User: The target is a Sphingomonadales protein of the polyketide cyclase / dehydrase and lipid transport family.

Target sequence: MKQASSSVRTLSEAREKTARPDQRSVPAWSGSKDMEVYTRTWIACSALHLWIILRRVEWVERWNPYVIARRLTSDPNAIRYYFSNNPRSAVRTMFNGTLVIDDPGMTVTIEFGTRNHFRFTETLSIERTPDRQWLRHDLTGEGLGVKLIGRILTRRIRPMMLHANTMLDEFMTSLQAPVERQGRRNVHMQRARFGSASQMKMCANDLRKGDDPCPKT

Starting minibinder: MALKDRIYNDLKKILKEVKAKGTEKAEAAAEDLQVFIDFAKQNIFAGDDNDDDYKPLLKTFKLLVKIGL

Here is the predicted structure of the unmutated complex.
């Protein structure tokens, strides 16, 4: 474990003197990070089951109400990342991005945003211990654009990420339930999720109206 | 007149000027700016309007264009 797991939850600066996880400790081979959100959440399931779910990035919409990811048919390492701060919104902001899956490290990394001033890196990784799996769910951003709105984004993003982590735990629990309960929960979760397949067809690129000009390039 | 309307007008002007330059640096800046305008319209400007929150934003947009050029 890389110890960053509980620092978001505790925020106990009085205890840490030199082990500050990574404020500005990373001179950022790309410069300083302008936005950082680190979370660590216990998920009551096996590492293998959690990893199978996490590495299938297209499944993120089944547990994360704020994010939908679609791999491009022409390039499976390229994705379209759809975000909304409102899970009930049919309209989402689309970003182009890239996907890196590190199976030995059990880490999914999604880089998205623009080329220079709005660049984000989202990381989902598993920290294994004998008795439980810890999800590390981190988002960092860099660029002058992020620096400008980073305070606002951080305040809004952290609760959303924590909520999504909770929904992942509930999703994994529903997969482990007895067959009868599991079947009913799976149907309910699939139908009730914002951004379900049917709603996703309404959100898909040019098939809907709204203020989603991100795809216009 | 609301701050967000002024921001959109200023950003549209800046975007038009940057696109007119036609350089690779100008095109990269225009792309970044367009994506941010779209994101902010949906996720930032649709919330509270506050001049104190948005005045630094406008100043930095102009800086972003200058650095991108």
């Amino acid at each position: 474990m890389k110890q960053a797991s509980s620092s978001v939850r505790t925020l106990s600066e009085a205890r840490e003197k030199t082990a500050r996880p990574d404020q500005r400790s990373v001179p950022a081979w790309s410069g300083s990070k302008d936005m950082e959100v680190y979370t660590r959440t216990w998920i009551a399931c096996s590492a293998l089951h959690l990893w199978i779910i996490l590495r299938r990035v297209e499944w993120v919409e089944r547990w994360n109400p704020y994010v939908i990811a679609r791999r491009l048919t022409s390039d499976p390492n390229a994705i379209r990342y759809y975000f909304s701060n409102n899970p009930r919104s049919a309209v989402r902001t689309m970003f182009n991005g890239t996907l890196v899956i590190d199976d030995p490290g059990m880490t999914v990394t999604i880089e998205f945003g623009t080329r220079n001033h709005f660049r984000f890196t989202e990381t989902l990784s598993i920290e294994r211990t004998p008795d439980r799996q810890w999800l590390r769910h981190d988002l960092t951003g860099e660029g002058l654009g992020v620096k400008l709105i980073g305070r606002i984004l951080t305040r809004r993003i952290r609760p959303m990420m924590l909520h999504a982590n909770t929904m992942l735990d509930e999703f994994m629990t529903s997969l482990q339930a007895p067959v009868e309960r599991q079947g009913r929960r799976n149907v309910h979760m699939q139908r009730a999720r914002f951004g379900s397949a049917s709603q996703m067809k309404m959100c898909a690129n040019d098939l809907r109206k709204g203020d989603d000009p991100c795809p216009k390039t | 007149m609301a701050l967000k309307d002024r921001i959109y007008n200023d950003l549209k002007k800046i975007l038009k000027e940057v696109k007119a330059k036609g350089t690779e640096k100008a095109e990269a800046a225009a792309e970044d700016l367009q994506v941010f305008i779209d994101f902010a319209k949906q996720n930032i400007f649709a919330g509270d309007d506050n001049d104190d929150d948005y005045k630094p934003l406008l100043k930095t947009f102009k800086l972003l264009v200058k650095i991108g050029l």

Expert: All structures and changes in binding here are predictions, not measurements.

User: What does the binder mutation F61V do? Phe61, in helix 3, has no steady contact with the target.

Expert: Predicted affinity is about the same, so the starting design stays. Val61 makes no steady contact either. Elsewhere, binder Ile44 meets target Ile152, and binder Asp32 loses its hydrogen bond to the backbone of target Arg115.

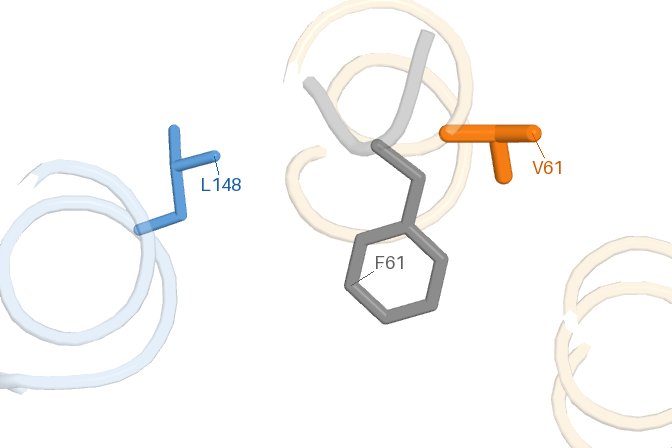
F61V near target Leu148, with the old side chain gray, the new one orange and target residues blue. Only one of the repeated predictions is pictured each time, with dashes for its possible hydrogen bonds; the description keeps to bonds found in a majority of the models.

User: What about D32P, in helix 2?

Expert: Binder Asp32 hydrogen-bonds to target Thr114 and to the backbone of the target loop at Arg115, Asn116 and His117. The mutant is a poorer predicted binder and cannot be placed reliably on the target. Proline's side chain cannot form those bonds, and it may also distort the helix.

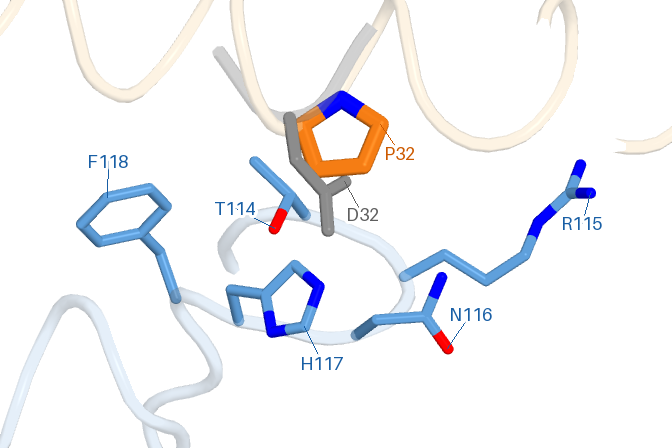
D32P overlaid on the earlier pose, beside target residues Thr114 to Phe118.

User: And D32Y, replacing the same loop-binding aspartate?

Expert: It is expected to hurt, and Asp32 stays. No dependable pose emerges, but a bulky ring probably cannot substitute for a small carboxylate that accepts hydrogen bonds from the loop.

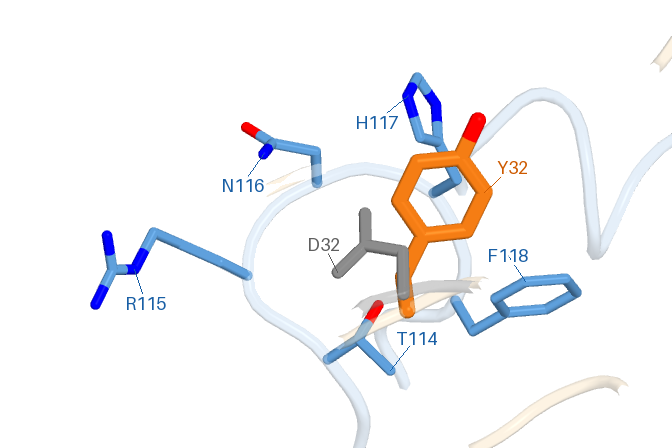
D32Y overlaid on the earlier pose, beside target residues Thr114 to Phe118.

User: How does F45D fare? Binder Phe45, in helix 2, has no lasting target contact.

Expert: This mutant is predicted to bind far more tightly and becomes the best design so far. Asp45 touches and hydrogen-bonds to target Ser89, and the pose shifts. Binder Ala28 and Glu31 now engage target Arg115, while binder Asp32 gives up its bonds to the backbone of target Arg115 and Asn116. The gain plausibly comes from replacing an unused hydrophobic ring with a polar partner for the serine, together with the repositioning.

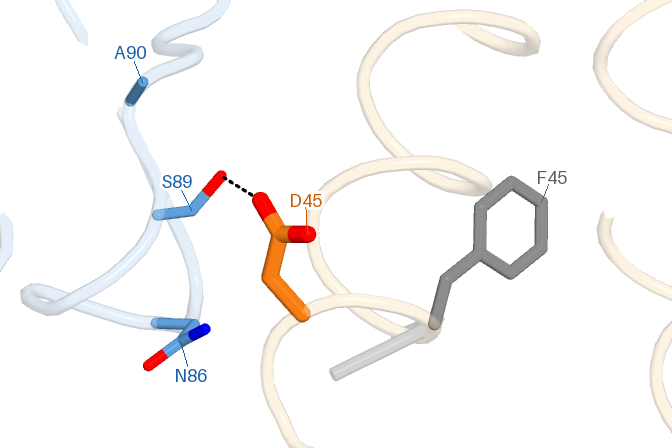
F45D near target Asn86, Ser89 and Ala90, with the old binder overlaid on the new pose.

User: On that design, what does E31S do?

Expert: Binder Glu31, in helix 2, lies against target Thr114 and Arg115, forming a salt bridge with the arginine and a hydrogen bond to its backbone. Predicted affinity is lower with serine. Only the Thr114 contact survives, probably because serine lacks the reach and charge to hold Arg115.

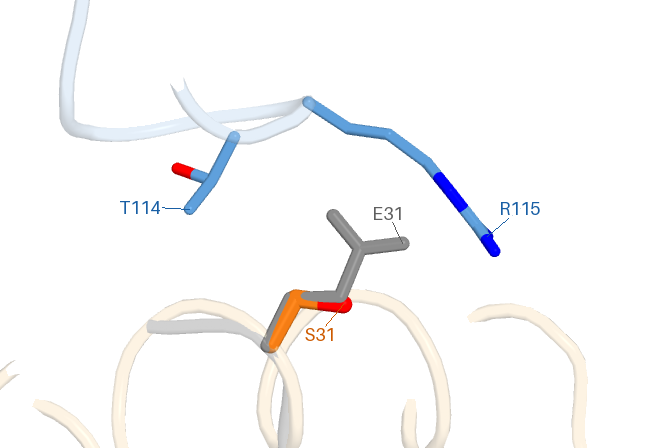
E31S beside target Thr114 and Arg115.

User: Binder Glu24, earlier in helix 2, also forms a salt bridge with target Arg115. What about E24D?

Expert: Predicted binding is essentially unchanged, and Glu24 stays. Asp24 preserves the salt bridge, although binder Ala28 loses touch with that arginine. Charge seems to matter more than length here.

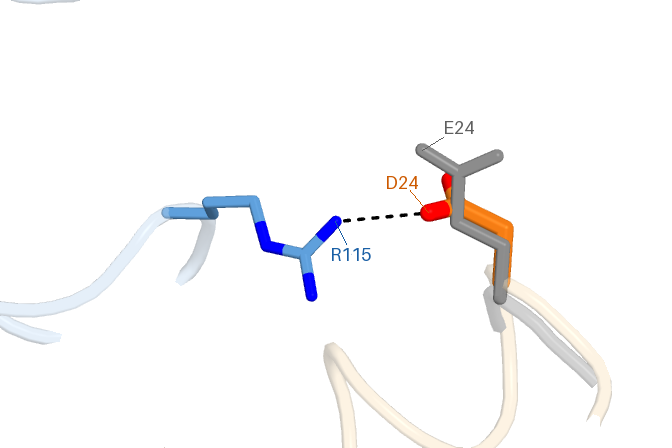
E24D beside target Arg115.

User: And A28T, where the helix 2 alanine rests against target Arg115?

Expert: It is expected neither to help nor to hurt, so it is not carried forward. Thr28 touches target Asn116 as well as Arg115, while binder Thr60 loses target Ile149. The larger side chain appears to fit without a net benefit.

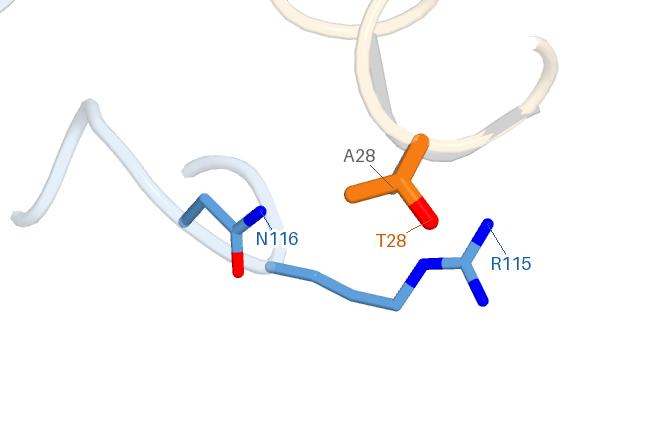
A28T beside target Arg115 and Asn116.

User: What happens with Q42Y?

Expert: Binder Gln42, in helix 2, hydrogen-bonds to target Thr93 and the backbone of target Phe83, Asn85 and Val91. It also touches target Ser84 and Ser89, and its own backbone bonds to target Asn86. The mutant is predicted to bind more weakly. Tyr42 lies against Phe83, Ser84 and Asn85 but keeps only the bonds to Phe83 and Thr93. Its hydroxyl probably cannot reproduce the network made by glutamine's amide.

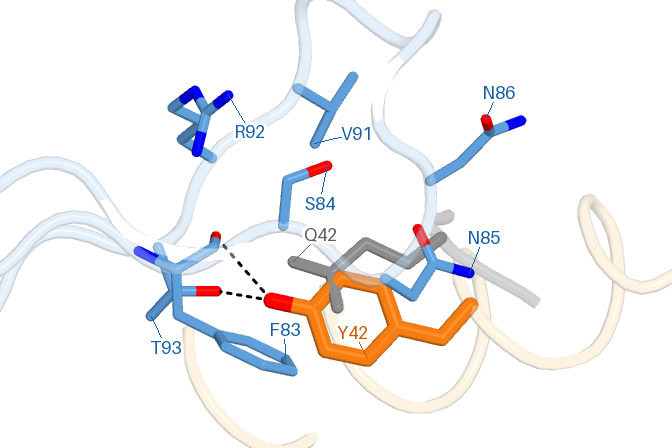
Q42Y among target Phe83, Ser84, Asn85, Val91 and Thr93.

User: Binder Asp38, in helix 2, sits against target Val91 and Thr93. How does D38L do?

Expert: It gives a poorer predicted binder than the best design so far. The pose shifts, and Leu38 meets target Phe83 and Asn85 instead. Binder Lys41 loses target Val91, and binder Gln42 gains other contacts but loses its bond to the backbone of target Asn85. Disturbing these neighbors may cost more than the new packing returns.

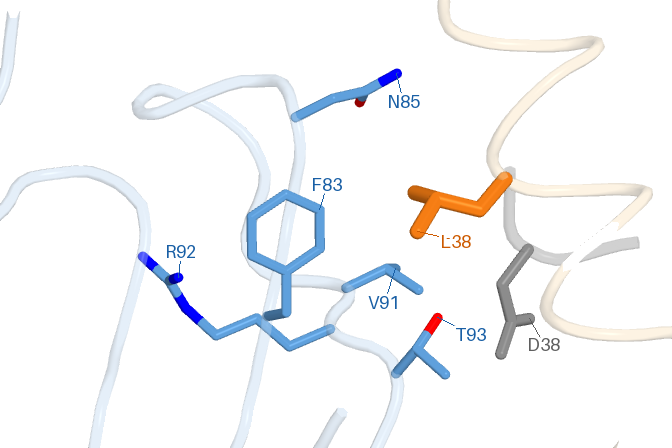
D38L among target Phe83, Asn85, Val91 and Thr93.

User: What about D45Y, at the binder aspartate that bonds to target Ser89?

Expert: Predicted affinity is lower. Tyr45 only grazes target Asn86, the Ser89 bond is gone, and binder Asp48 loses a salt bridge with target Arg156. Since phenylalanine also trails aspartate, this position seems to prefer a small polar group to an aromatic ring.

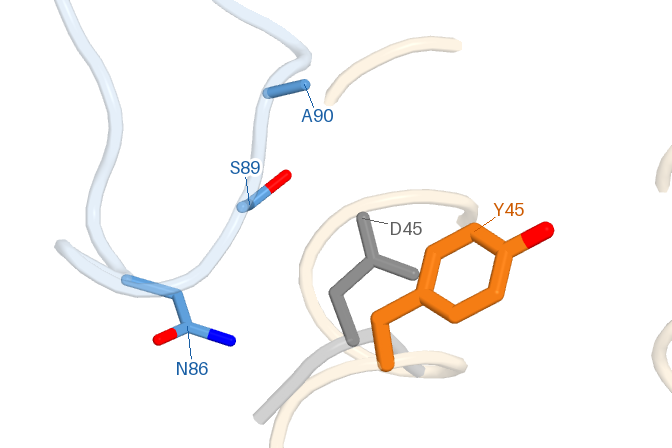
D45Y near target Asn86, Ser89 and Ala90.

User: And D32K? Binder Asp32 now bonds to target Thr114 and the His117 backbone, and touches target His117 and Phe118.

Expert: This mutant is predicted to bind far more weakly, and its placement is uncertain. Lysine cannot accept hydrogen bonds as aspartate does, and it would bring positive charge near target Arg115. Together with proline and tyrosine, it suggests that the loop needs a compact acceptor here.

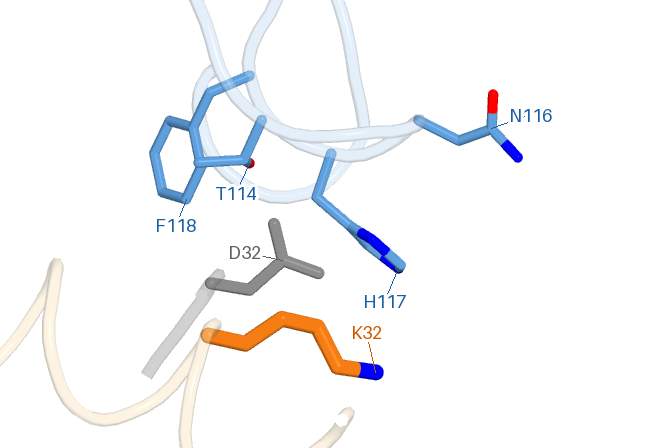
D32K beside target Thr114, Asn116, His117 and Phe118.

User: What does D38N do, where the aspartate meets target Val91 and Thr93?

Expert: Predicted affinity holds level, and Asp38 stays. Asn38 still touches Val91 and hydrogen-bonds to Thr93, while binder Gln42 loses its own bond to that threonine. The negative charge at position 38 therefore looks dispensable.

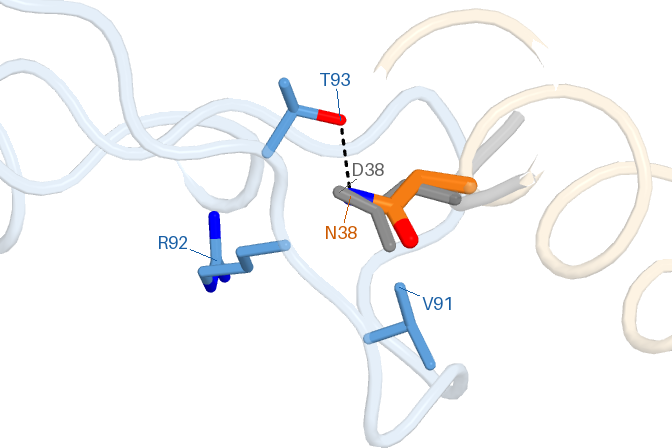
D38N beside target Val91, Arg92 and Thr93.

User: And D38A, facing those same target residues?

Expert: That mutation is expected to hurt. Ala38 only brushes target Thr93 and no longer reaches Val91, and binder Gln42 again loses its Thr93 bond. Unlike asparagine, alanine offers no replacement bond, and it is probably too short to cover this strand.

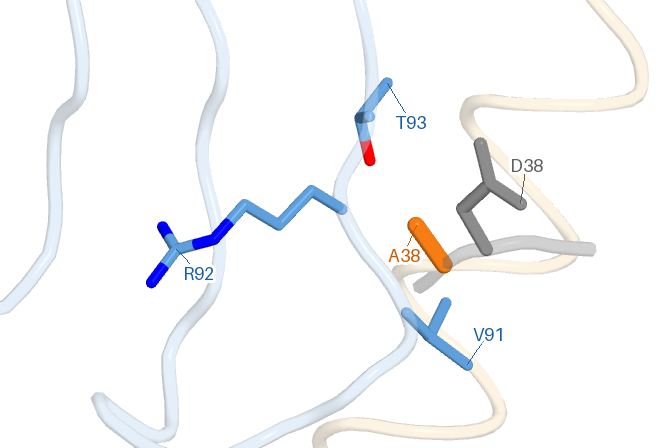
D38A beside target Val91, Arg92 and Thr93.

User: Binder Ile67, near the end of helix 3, touches target Leu144. What about I67G?

Expert: The mutant is a comparable predicted binder, and Ile67 stays. Gly67 has no steady target contact, and binder Thr60 and Leu64 lose target Ile149 and Leu144, respectively. Packing at this end of the helix apparently contributes little.

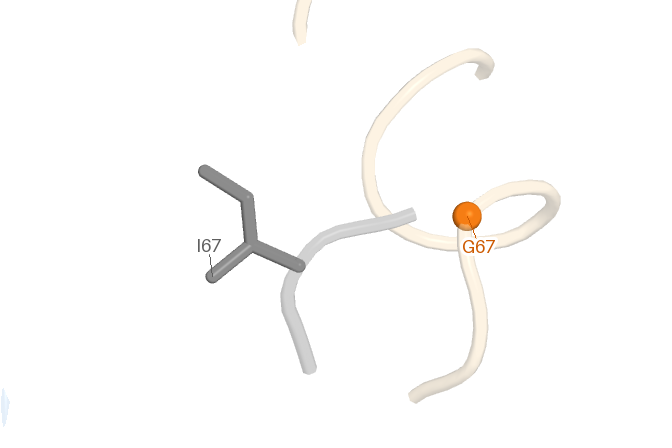
I67G with the old binder overlaid on the new pose and no target residue close enough to draw.

User: How does P56L fare? Binder Pro56, in helix 3, makes no consistent target contact.

Expert: Predicted affinity is higher, so Leu56 joins Asp45 in the best design so far. Leu56 rests against target Ile152, and binder Phe39 and Leu57 gain target Ile149, though binder Leu64 loses target Leu144. Leucine likely suits this hydrophobic face of the target, and removing proline may also steady the binder's helix.

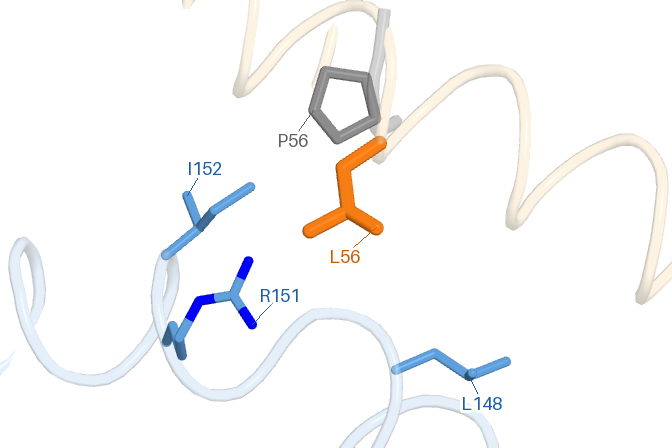
P56L near target Leu148, Arg151 and Ile152.

User: With Leu56 in place, what does D38L do? Binder Asp38 still touches target Val91 and Thr93.

Expert: This time predicted binding is about equal, and Asp38 is retained. Leu38 again meets target Phe83 and Asn85, and its backbone now bonds to Asn85. Binder Phe39 trades target Ile149 and Ile152 for Ile157. Leucine's cost seems to depend on the surrounding design, though it brings no advantage in either setting.

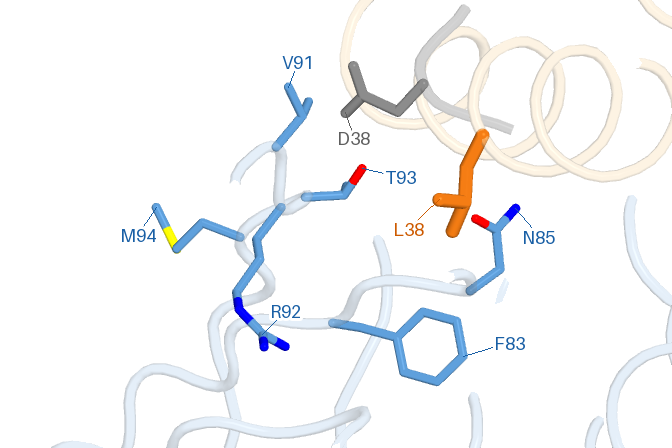
D38L among target Phe83, Asn85, Val91, Thr93 and Met94.

User: And Q42D? Binder Gln42 still hydrogen-bonds to target Phe83, Asn85, Asn86, Val91 and Thr93.

Expert: The result is a poorer predicted binder. Asp42 holds only Asn85, through packing and a bond to its backbone, and binder Asn43 loses its bond to that residue. Aspartate is shorter than glutamine and its side chain donates no hydrogen bonds, so, like tyrosine, it probably cannot link the same backbone groups.

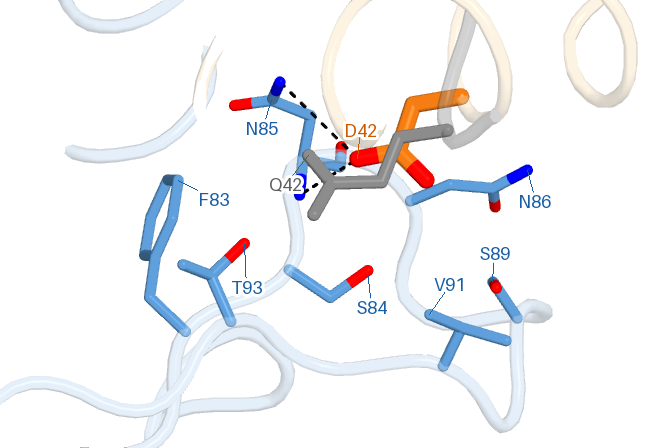
Q42D among target Phe83, Asn85, Asn86, Val91 and Thr93.

User: What about F61A? Binder Phe61 still has no steady target contact.

Expert: The mutant is predicted to bind far more tightly and becomes the best design so far. Ala61 makes no steady contact either. Binder Leu56 moves from target Ile152 to Ile149 and binder Leu64 regains target Leu144, while binder Val35 and Phe39 lose target Thr93 and Ile149, respectively. These exchanges do not explain so large a gain. A small side chain may let helix 3 settle differently, but valine made no difference in the starting design, so the effect could depend on alanine itself or on the other mutations present.

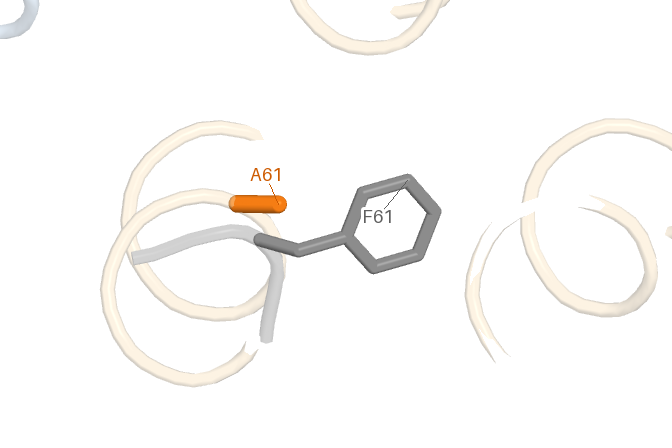
F61A, with no target residue close enough to draw.

User: Which design is best overall?

Expert: The one carrying F45D, P56L and F61A. It is a far better predicted binder than the start, and its interface is modelled with confidence.

Final sequence: MALKDRIYNDLKKILKEVKAKGTEKAEAAAEDLQVFIDFAKQNIDAGDDNDDDYKLLLKTAKLLVKIGL

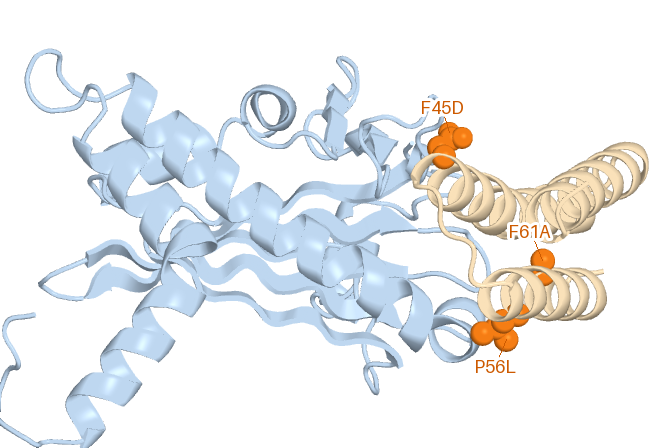
The final complex, with the target pale blue, the binder pale orange and the side chains changed by F45D, P56L and F61A as orange spheres.

User: What does this target want from a binder?

Expert: The predictions favor a helix 2 with well-matched polar side chains. Binder position 32 calls for aspartate against target Thr114 and His117, and position 42 for glutamine, linking target Thr93 with the backbone of Phe83, Asn85 and Val91. Aspartate at binder position 45 suits target Ser89. Acidic residues pair with target Arg115: glutamate at binder position 31, and either acid at 24.

Hydrophobic packing completes the modelled interface. Binder Val35, Phe36 and Phe39 together cover target Phe95, Phe118, Ile149, Ile152 and Leu153, while binder Leu56, Leu57, Thr60 and Leu64 line the target's helical face from Leu144 to Ile152. Nearby, binder Asp48 and Asp53 form salt bridges with target Arg156 and Arg155. Of these positions only 56 is varied, and leucine is favored over proline. Away from direct contact, alanine is favored at binder position 61, at least alongside Asp45 and Leu56.

In the binder, the predictions argue against proline, tyrosine or lysine at 32, tyrosine or aspartate at 42, aromatic rings at 45, serine at 31 and alanine at 38, where leucine is at best neutral.